Antibody variants against a bacterial limonene-1,2-epoxide hydrolase domain protein

An aspartate set among aromatic and aliphatic side chains was the most distinctive residue of this site, an acid in greasy company. It belonged to our target, a bacterial limonene-1,2-epoxide hydrolase domain-containing protein, and the binder was an antibody Fv. Every complex here was modeled, and every binding outcome was predicted from those models rather than measured.

The target sequence was: MVKPVEIVESFLHALSEREMGVIMSFFNEESSWQNVPHPPPNGVQEIELMFSPIIRKSSKVQWDILSAAYVGNRAWLERIDRFWIDGAEYSVQCNGVFEFDLSKGKIMTVRDYVDLGEWRERLTLARLNE

The starting antibody was: VH: EVQLVESGGGLVQPGGSLRLSCAASGFTFSDYWMNWVRQAPGKGLEWVGQIRSKESGYTTHYAESVKGRFTISRDDSKNSLYLQMNSLKTEDTAVYYCARLNLDNGSSLDYWGQGTTVTVSS VL: DIVMTQTPLSLSVTPGQPASISCKSSQSVVLMYEIYLFNWVLQKPGQSPQRLIYEATVRDSGVPDRFSGSGSGTDFTLKISRVEAEDVGVYYCMQFFLGTTFGQGTKLEIK

In silico complex, binder last:
Amino acid sequence: MVKPVEIVESFLHALSEREMGVIMSFFNEESSWQNVPHPPPNGVQEIELMFSPIIRKSSKVQWDILSAAYVGNRAWLERIDRFWIDGAEYSVQCNGVFEFDLSKGKIMTVRDYVDLGEWRERLTLARLNE
Amino acid sequence: EVQLVESGGGLVQPGGSLRLSCAASGFTFSDYWMNWVRQAPGKGLEWVGQIRSKESGYTTHYAESVKGRFTISRDDSKNSLYLQMNSLKTEDTAVYYCARLNLDNGSSLDYWGQGTTVTVSS
Amino acid sequence: DIVMTQTPLSLSVTPGQPASISCKSSQSVVLMYEIYLFNWVLQKPGQSPQRLIYEATVRDSGVPDRFSGSGSGTDFTLKISRVEAEDVGVYYCMQFFLGTTFGQGTKLEIK
């Protein structure tokens, strides 16, 4: 049995290494990742399509935990998700609920809550400065 | 420099089978997800299916209209993409394009071949 | 299945005038952090399709700046600020997120 905190730490490390195969190893066909309120991608194949563009575009990725709570097979992770794209840092503050399969060491559901208006504004400013 | 060249189109009767090929050059074929897209005469574009890279486990995905009848495969050693079409219907009459999905800049079909024509007619 | 609905399906434009094409998706095509798997493709007469705009707003290499993409959520727009003769063809919107689909196409012609 793997602890939720161990899954989270290993997953964040995989993100920071930008290793898509390792990142995807945390998911299976029952997994879903919802960026609320949008429909979630389900299963490894759709989640891979969700991560691939931003991971490949980034020269560095670092998701910083601001605070966390772990209860049973769940985690509540307040984060700053940082991406470096074309030499500039783009970050978004969010809070997510994670559910795990501890016997398999997998992330089963994620519901991320984030101010997407702030993120849109940063992307618009970056494209205007091109 | 990136080139995609389809072949294998022709005239076939309903219920028949046909195998299309797409020869790729000018890029590292094994790193890319590859797609088939078709266009019936005088109609718009219709996605047929996709095969992902070796890193993604060579998984395949199909439009509902072709599931169970069409099979996508690839041979990375030959830089080749294939479409096996079985139980063909007149509705399958189209120009068939192979197209490369670029994950580095926008997850989009950035290069398309010239197409090969499949006609399914009695 | 995500349905992509383009309007208009046909557009006849005097050279030098603007053009605008709308595409609506039946559901949001949003990825993580508002990255859209939404694209515009142009098929010029007698040619294979070619990428025009990706991620809803980013022009492909070699695409003139008179082309611009905008929109979010379910509503997307392609604009051509000044139509030229070389812009004739059929424009398709498409999404690659949840079941890959194309719009019906918008045929652009010169008056």
């Amino acid at each position: 049995m793997v602890k939720p905190v161990e899954i989270v730490e290993s997953f964040l490390h995989a993100l920071s290494e930008r290793e898509m195969g390792v990142i995807m190893s945390f998911f299976n066909e029952e997994s879903s990742w919802q960026n609320v309120p949008h429909p979630p991608p389900n299963g490894v194949q759709e989640i891979e399509l969700m991560f691939s563009p931003i991971i490949r575009k980034s020269s560095k990725v670092q998701w910083d935990i601001l605070s966390a709570a772990y209860v049973g097979n769940r985690a509540w992770l307040e984060r700053i998700d940082r991406f470096w794209i074309d030499g500039a840092e783009y970050s978004v503050q969010c809070n997510g609920v994670f559910e795990f399969d501890l016997s398999k060491g997998k992330i089963m559901t994620v519901r991320d809550y984030v101010d997407l208006g702030e993120w849109r504004e940063r992307l618009t400013l970056a494209r205007l400065n091109e | 420099e990136v080139q995609l060249v389809e072949s294998g189109g022709g005239l076939v009767q309903p219920g028949g089978s046909l195998r299309l090929s797409c020869a790729a050059s000018g890029f590292t074929f094994s790193d890319y997800w590859m797609n088939w897209v078709r266009q019936a005469p005088g109609k718009g574009l219709e996605w047929v299916g996709q095969i992902r890279s070796k890193e993604s486990g060579y998984t395949t995905h199909y439009a509902e209209s072709v599931k169970g009848r069409f099979t996508i495969s690839r041979d990375d050693s030959k830089n080749s993409l294939y479409l096996q079409m079985n139980s063909l219907k007149t509705e399958d009459t189209a120009v068939y394009y192979c197209a490369r999905l670029n994950l580095d800049n926008g997850s989009s079909l950035d290069y398309w071949g010239q197409g090969t024509t499949v006609t399914v007619s009695s | 299945d995500i349905v992509m609905t383009q309007t208009p399906l046909s557009l006849s434009v005097t050279p030098g005038q603007p053009a605008s094409i709308s595409c609506k998706s039946s559901q949001s095509v949003v990825l993580m952090y508002e990255i859209y798997l939404f694209n515009w493709v142009l098929q010029k007469p007698g040619q294979s399709p070619q990428r025009l705009i990706y991620e809803a707003t980013v022009r492909d290499s070699g695409v003139p700046d008179r082309f611009s993409g905008s929109g979010s959520g379910t509503d997307f727009t392609l604009k051509i600020s000044r139509v030229e003769a070389e812009d004739v063809g059929v424009y398709y919107c498409m999404q690659f997120f949840l079941g890959t689909t194309f719009g019906q196409g918008t045929k652009l012609e010169i008056k």

Numbering runs sequentially along each chain, not by an antibody scheme. H: and L: mark the binder's heavy and light chains, and residues without a prefix are the target's.

At the start, L:Tyr33 in CDR-L1 hydrogen-bonded to that aspartate, Asp81, and lay against Phe83, Val92 and Trp119. The heavy chain met a helical stretch running from Gln45 to Arg56. Each candidate was built on the best design so far, the parent sequence, and compared with it.

We begin with L:p.Met32Ile/L:p.Val58Trp, which was predicted to weaken binding. L:Met32 in CDR-L1 had nestled among the target's Trp33, Met50, Phe51 and Trp63, while L:Val58 in CDR-L2 only grazed Arg127. The candidate could not be placed reliably on the target. A branched isoleucine may have fitted that aromatic cluster less well than a flexible methionine, but either mutation could have been responsible.

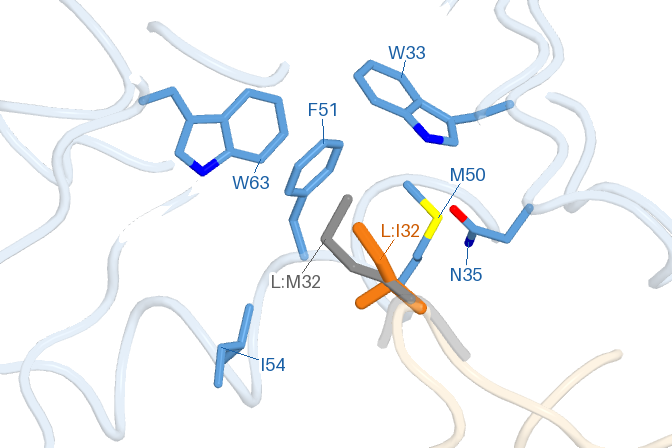
L:p.Met32Ile beside target Trp33, Met50, Phe51 and Trp63, with the old side chain gray, the new one orange and target residues blue. Here and below, any dashes link polar atoms that lie close in one sampled model; the discussion ignores those that don't recur across predictions.

H:p.Trp33Lys, in CDR-H1, brought a large predicted loss. The tryptophan had rested on Glu48 and Leu49, and the lysine variant gave no trustworthy pose. You might expect lysine to welcome a nearby glutamate, but the result suggested that the broad face of the indole was worth more here than a possible charge pair.

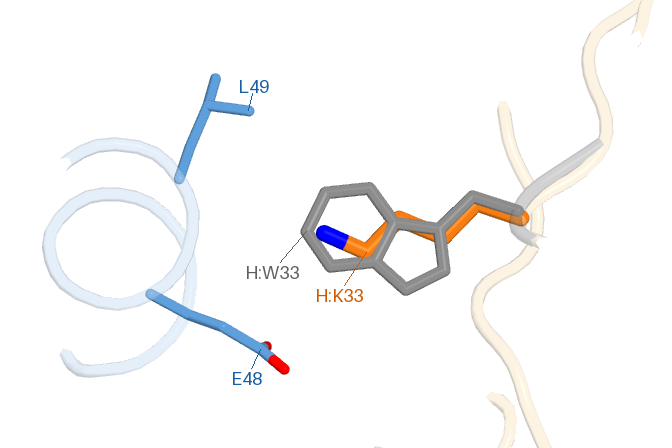
H:p.Trp33Lys laid onto the parent's pose, next to target Glu48 and Leu49.

With L:p.Ser at position 32 of the light chain, the mutation L:p.Met32Ser, binding was predicted to weaken. The model left this candidate's placement uncertain. Serine is short and polar, and probably could not replace methionine against the target's Trp33, Met50, Phe51 and Trp63. Because this mutation came alone, it tied the loss to that position.

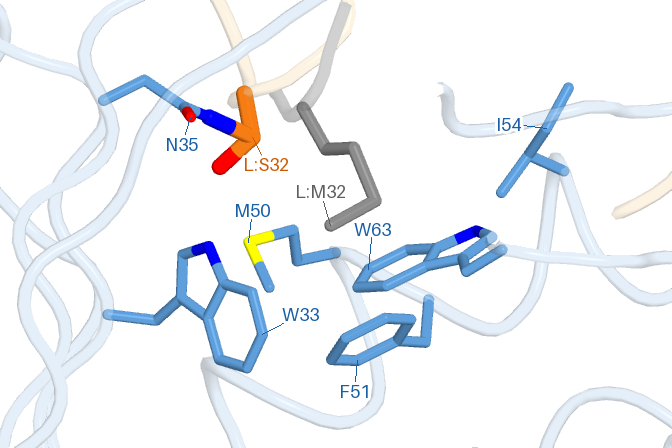
L:p.Met32Ser amid target Trp33, Met50, Phe51 and Trp63.

In CDR-H2, H:p.Glu55Asn gave a predicted loss. The glutamate had only brushed Met20 and Gly21, and there was no dependable structure for the asparagine variant. The mutation removed a charge and shortened the side chain, but such faint contacts did not explain the result.

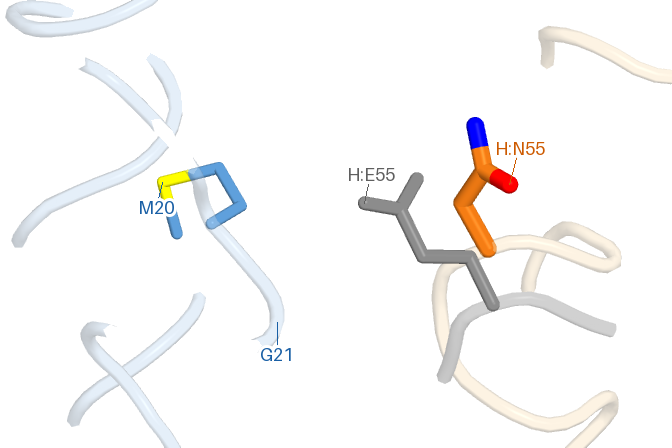
H:p.Glu55Asn near target Met20 and Gly21.

L:p.Ile35Val, in CDR-L1, was predicted to weaken binding as well. The isoleucine had made glancing contact with Ile54, and the candidate, shorter by a single carbon, had no well-defined pose. Perhaps that carbon helped support the loop, though the contacts offered no clear reason. The starting design remained the parent sequence.

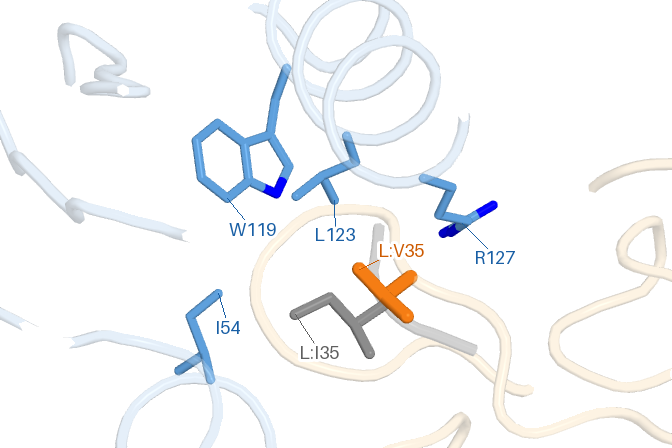
L:p.Ile35Val with target Ile54, Trp119, Leu123 and Arg127.

L:p.Phe97Trp, in CDR-L3, was predicted to strengthen binding and was carried forward. Phenylalanine had leaned on Pro41; tryptophan kept that contact and also reached Met50. The larger ring plausibly covered more of this nonpolar patch, enough to outweigh L:Val30 slipping away from His38.

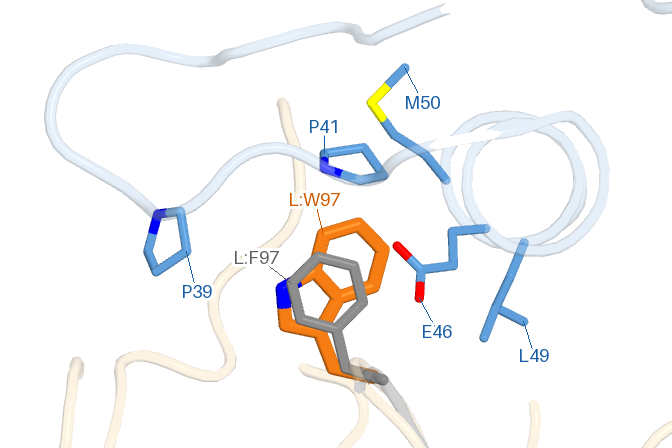
L:p.Phe97Trp facing target Pro41, Glu46, Leu49 and Met50.

A large predicted loss followed from L:p.Glu55Asn in CDR-L2. In the parent sequence, this glutamate formed a salt bridge with Lys57. The variant could not be positioned with confidence, but a neutral asparagine cannot supply that pairing, so the missing negative charge was the likely cause.

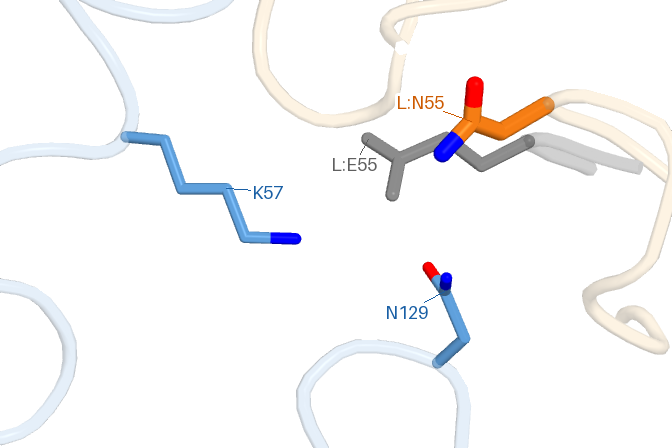
L:p.Glu55Asn alongside target Lys57 and Asn129.

L:p.Leu31Ala, in CDR-L1, produced a large predicted gain and became the parent sequence. Leucine had touched Met50 and Pro53, whereas alanine touched only Met50. Its neighbors, however, recovered contacts: L:Val30 with His38, and L:Met32 with Trp63. My reading is that the smaller side chain let the loop settle more closely against the target. Notice that a residue can give up a contact while the interface as a whole improves.

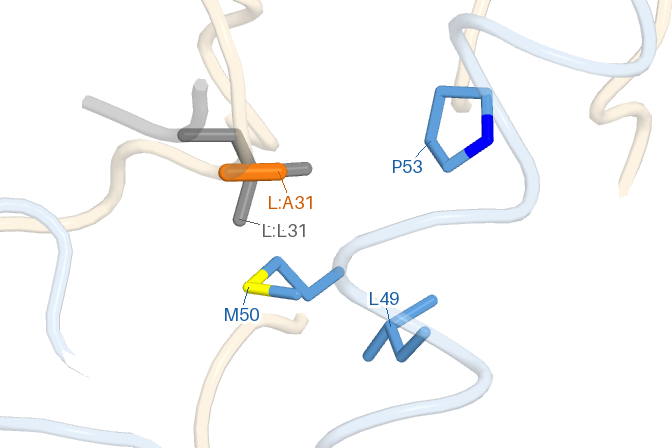
L:p.Leu31Ala against target Leu49, Met50 and Pro53.

For L:p.Gly99Pro in CDR-L3, the prediction was stronger binding, and the mutation was kept. Neither glycine nor proline made lasting contact with the target. Elsewhere, H:Arg52 and H:Thr59 gained hydrogen bonds to Gln45 and H:Leu103 met Ser52, while H:Asp31 lost its backbone hydrogen bond to Arg56 and H:Glu55 let go of Met20. Proline restricts the backbone, so it may have steadied the loop carrying L:Trp97.

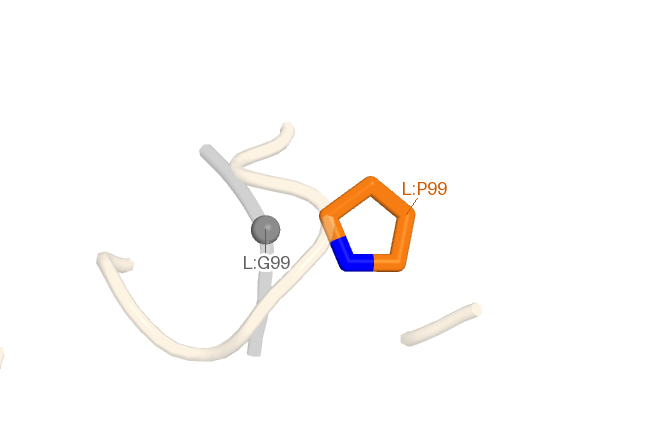
L:p.Gly99Pro, with no target residue close enough to be drawn.

The pair L:p.Ala31Met/L:p.Trp97Met was predicted to weaken binding greatly. L:Met31 extended beyond alanine's contact with Met50 to reach Pro41 and Leu49. Meanwhile, where L:Trp97 had covered Pro41, Glu46, Leu49 and Met50, L:Met97 merely skimmed Glu46 and Leu49. This fitted the earlier preferences for a small residue at the first position and a broad ring at the second, although the loss could not be divided between them.

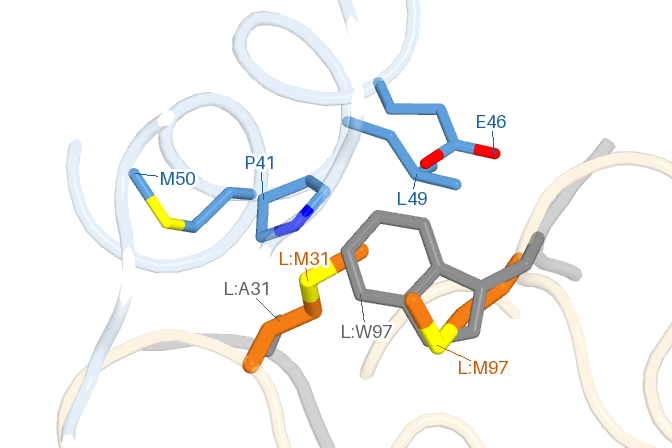
L:p.Ala31Met/L:p.Trp97Met with target Pro41, Glu46, Leu49 and Met50.

H:p.Arg52Leu/L:p.Met32Leu came out as a predicted loss. H:Arg52 in CDR-H2 had hydrogen-bonded to the backbone and side chain of Gln45 and formed a salt bridge with Glu48; leucine retained only the packing against Gln45. L:Leu32 kept Met50 and Phe51 and added Ile54, but lost the target's Trp33 and Trp63. H:Thr59 also left Gln45 and L:Glu34 stopped packing against Arg120, while H:Glu55 picked up Gly21. Either the missing polar bonds or the altered aromatic packing could have accounted for the outcome.

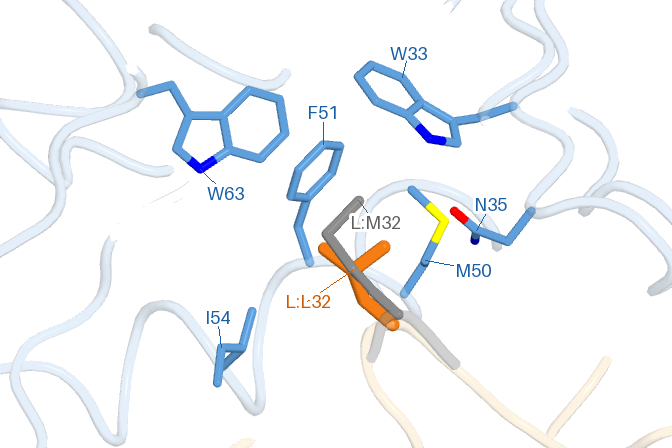
L:p.Met32Leu among target Trp33, Met50, Phe51, Ile54 and Trp63.

Replacing two serines, in H:p.Ser56Ala/L:p.Ser28Gly, was predicted to weaken binding. H:Ser56 in CDR-H2 had hydrogen-bonded to Glu48, which alanine scarcely reached. L:Ser28 in CDR-L1 had hydrogen-bonded to His38 and rested against it, whereas glycine had no persistent contact. At least one hydroxyl probably mattered, though glycine may also have loosened its loop.

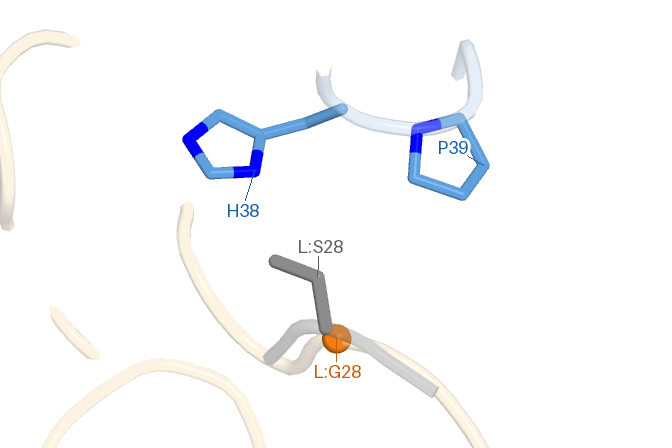
L:p.Ser28Gly beside target His38 and Pro39.

L:p.Val58Asn left predicted binding about the same, and the parent sequence stood. Valine and asparagine both just grazed Arg127, suggesting that this edge position cared little about polarity.

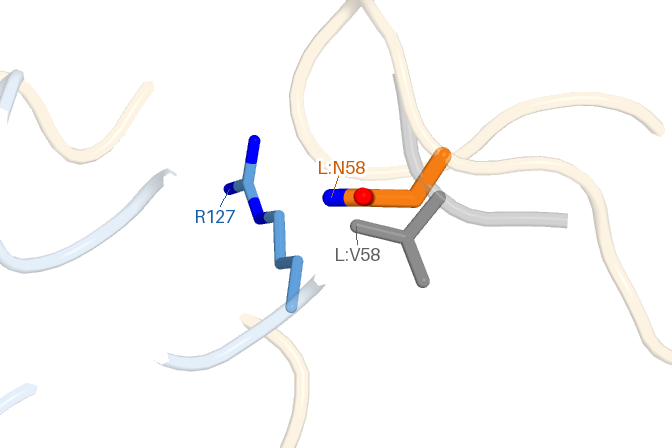
L:p.Val58Asn near target Arg127.

In CDR-H3, H:p.Leu109Phe made no appreciable difference to predicted binding and was not kept. Neither side chain engaged the target consistently, and the antibody apparently accommodated either hydrophobic residue.

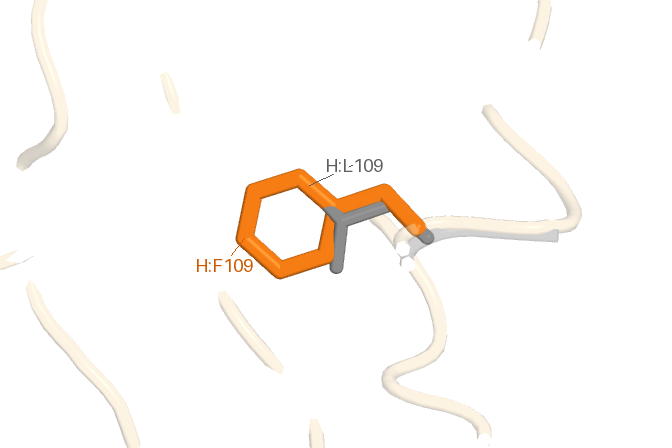
H:p.Leu109Phe, with no target residue in drawing range.

Predicted binding was essentially unchanged by L:p.Asp60Ala in CDR-L2, so this too was set aside. The position had no stable target contact before or after. Across the interface, H:Asp31 and H:Glu55 regained hydrogen bonds to Arg56 and Met20, respectively, and H:Trp33 met Ser52, while H:Arg52 lost a hydrogen bond to Gln45 and H:Leu103 left Ser52. Such contacts could evidently shuffle with little net effect.

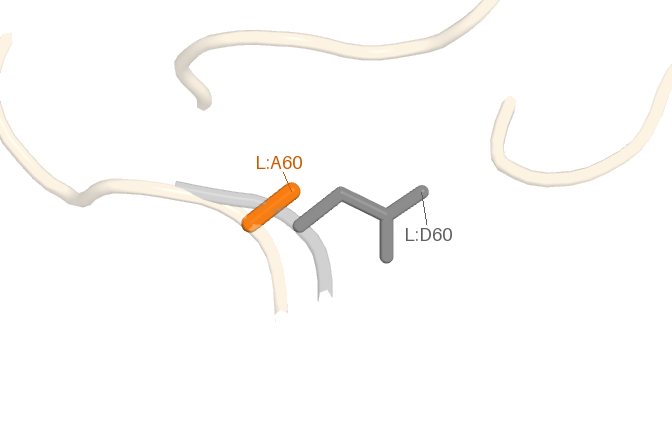
L:p.Asp60Ala, with no target residue near enough to show.

H:p.Ser107Val/L:p.Val58Asn gave a predicted gain, and both mutations were retained. H:Ser107 in CDR-H3 had lightly brushed Leu49 and Pro53, whereas valine packed against Pro53. L:Asn58 lacked even the faint contact its predecessor had with Arg127. Elsewhere, H:Asp31 bonded to Arg56 and H:Glu55 touched Met20, while H:Arg52 lost a hydrogen bond to Gln45, H:Leu103 left Ser52 and L:Met32 left Trp63. Since the light-chain mutation alone had been neutral in the same parent sequence, the credit probably belonged to the nonpolar valine meeting the proline ring.

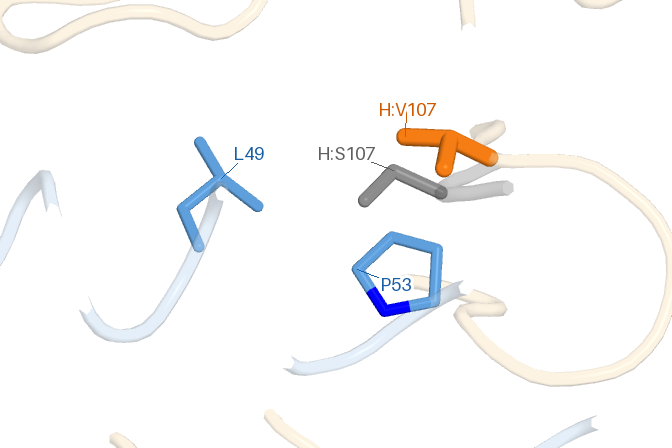
H:p.Ser107Val next to target Leu49 and Pro53.

That candidate was the best overall, with a confidently modeled interface and a large predicted gain over the start. It carried H:p.Ser107Val/L:p.Leu31Ala/L:p.Val58Asn/L:p.Phe97Trp/L:p.Gly99Pro.

Its sequence was: VH: EVQLVESGGGLVQPGGSLRLSCAASGFTFSDYWMNWVRQAPGKGLEWVGQIRSKESGYTTHYAESVKGRFTISRDDSKNSLYLQMNSLKTEDTAVYYCARLNLDNGVSLDYWGQGTTVTVSS VL: DIVMTQTPLSLSVTPGQPASISCKSSQSVVAMYEIYLFNWVLQKPGQSPQRLIYEATNRDSGVPDRFSGSGSGTDFTLKISRVEAEDVGVYYCMQFWLPTTFGQGTKLEIK

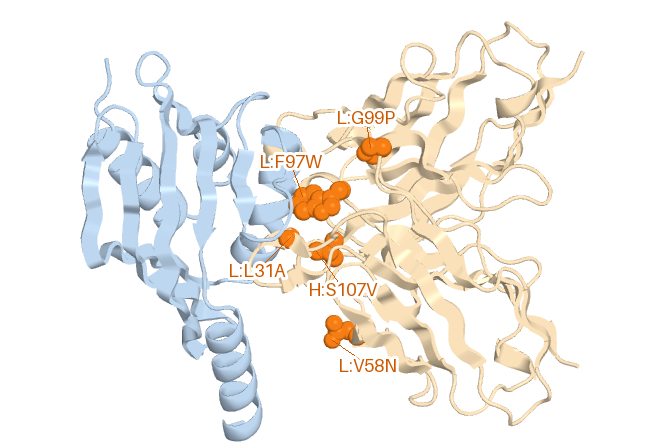
The whole final complex, with the target pale blue, the binder pale orange and side chains that differ from the start as orange spheres.

So what did this target want from a binder? Over Pro41, Leu49, Met50 and Pro53, the predictions favored nonpolar side chains of carefully matched size: a broad L:Trp97, a small L:Ala31 and a compact H:Val107. They also favored a flexible L:Met32 in the aromatic cluster, the ring of H:Trp33 across Glu48 and Leu49, and L:Pro99, which seemed to act indirectly. L:Tyr33 still met Asp81 in the final model, although no mutation tested it.

Around that packing, the predictions favored complementary polar groups, most clearly the acid of L:Glu55, which had paired with Lys57, though that bridge was not among the final model's contacts. Support for H:Arg52 and H:Ser56 at Glu48, and for L:Ser28 at His38, came only from paired mutations. The changes to avoid, by these predictions, were adding bulk at L:Ala31, shrinking L:Met32 or L:Ile35, giving up the ring of H:Trp33 or L:Trp97, and exchanging either H:Glu55 or L:Glu55 for a neutral asparagine.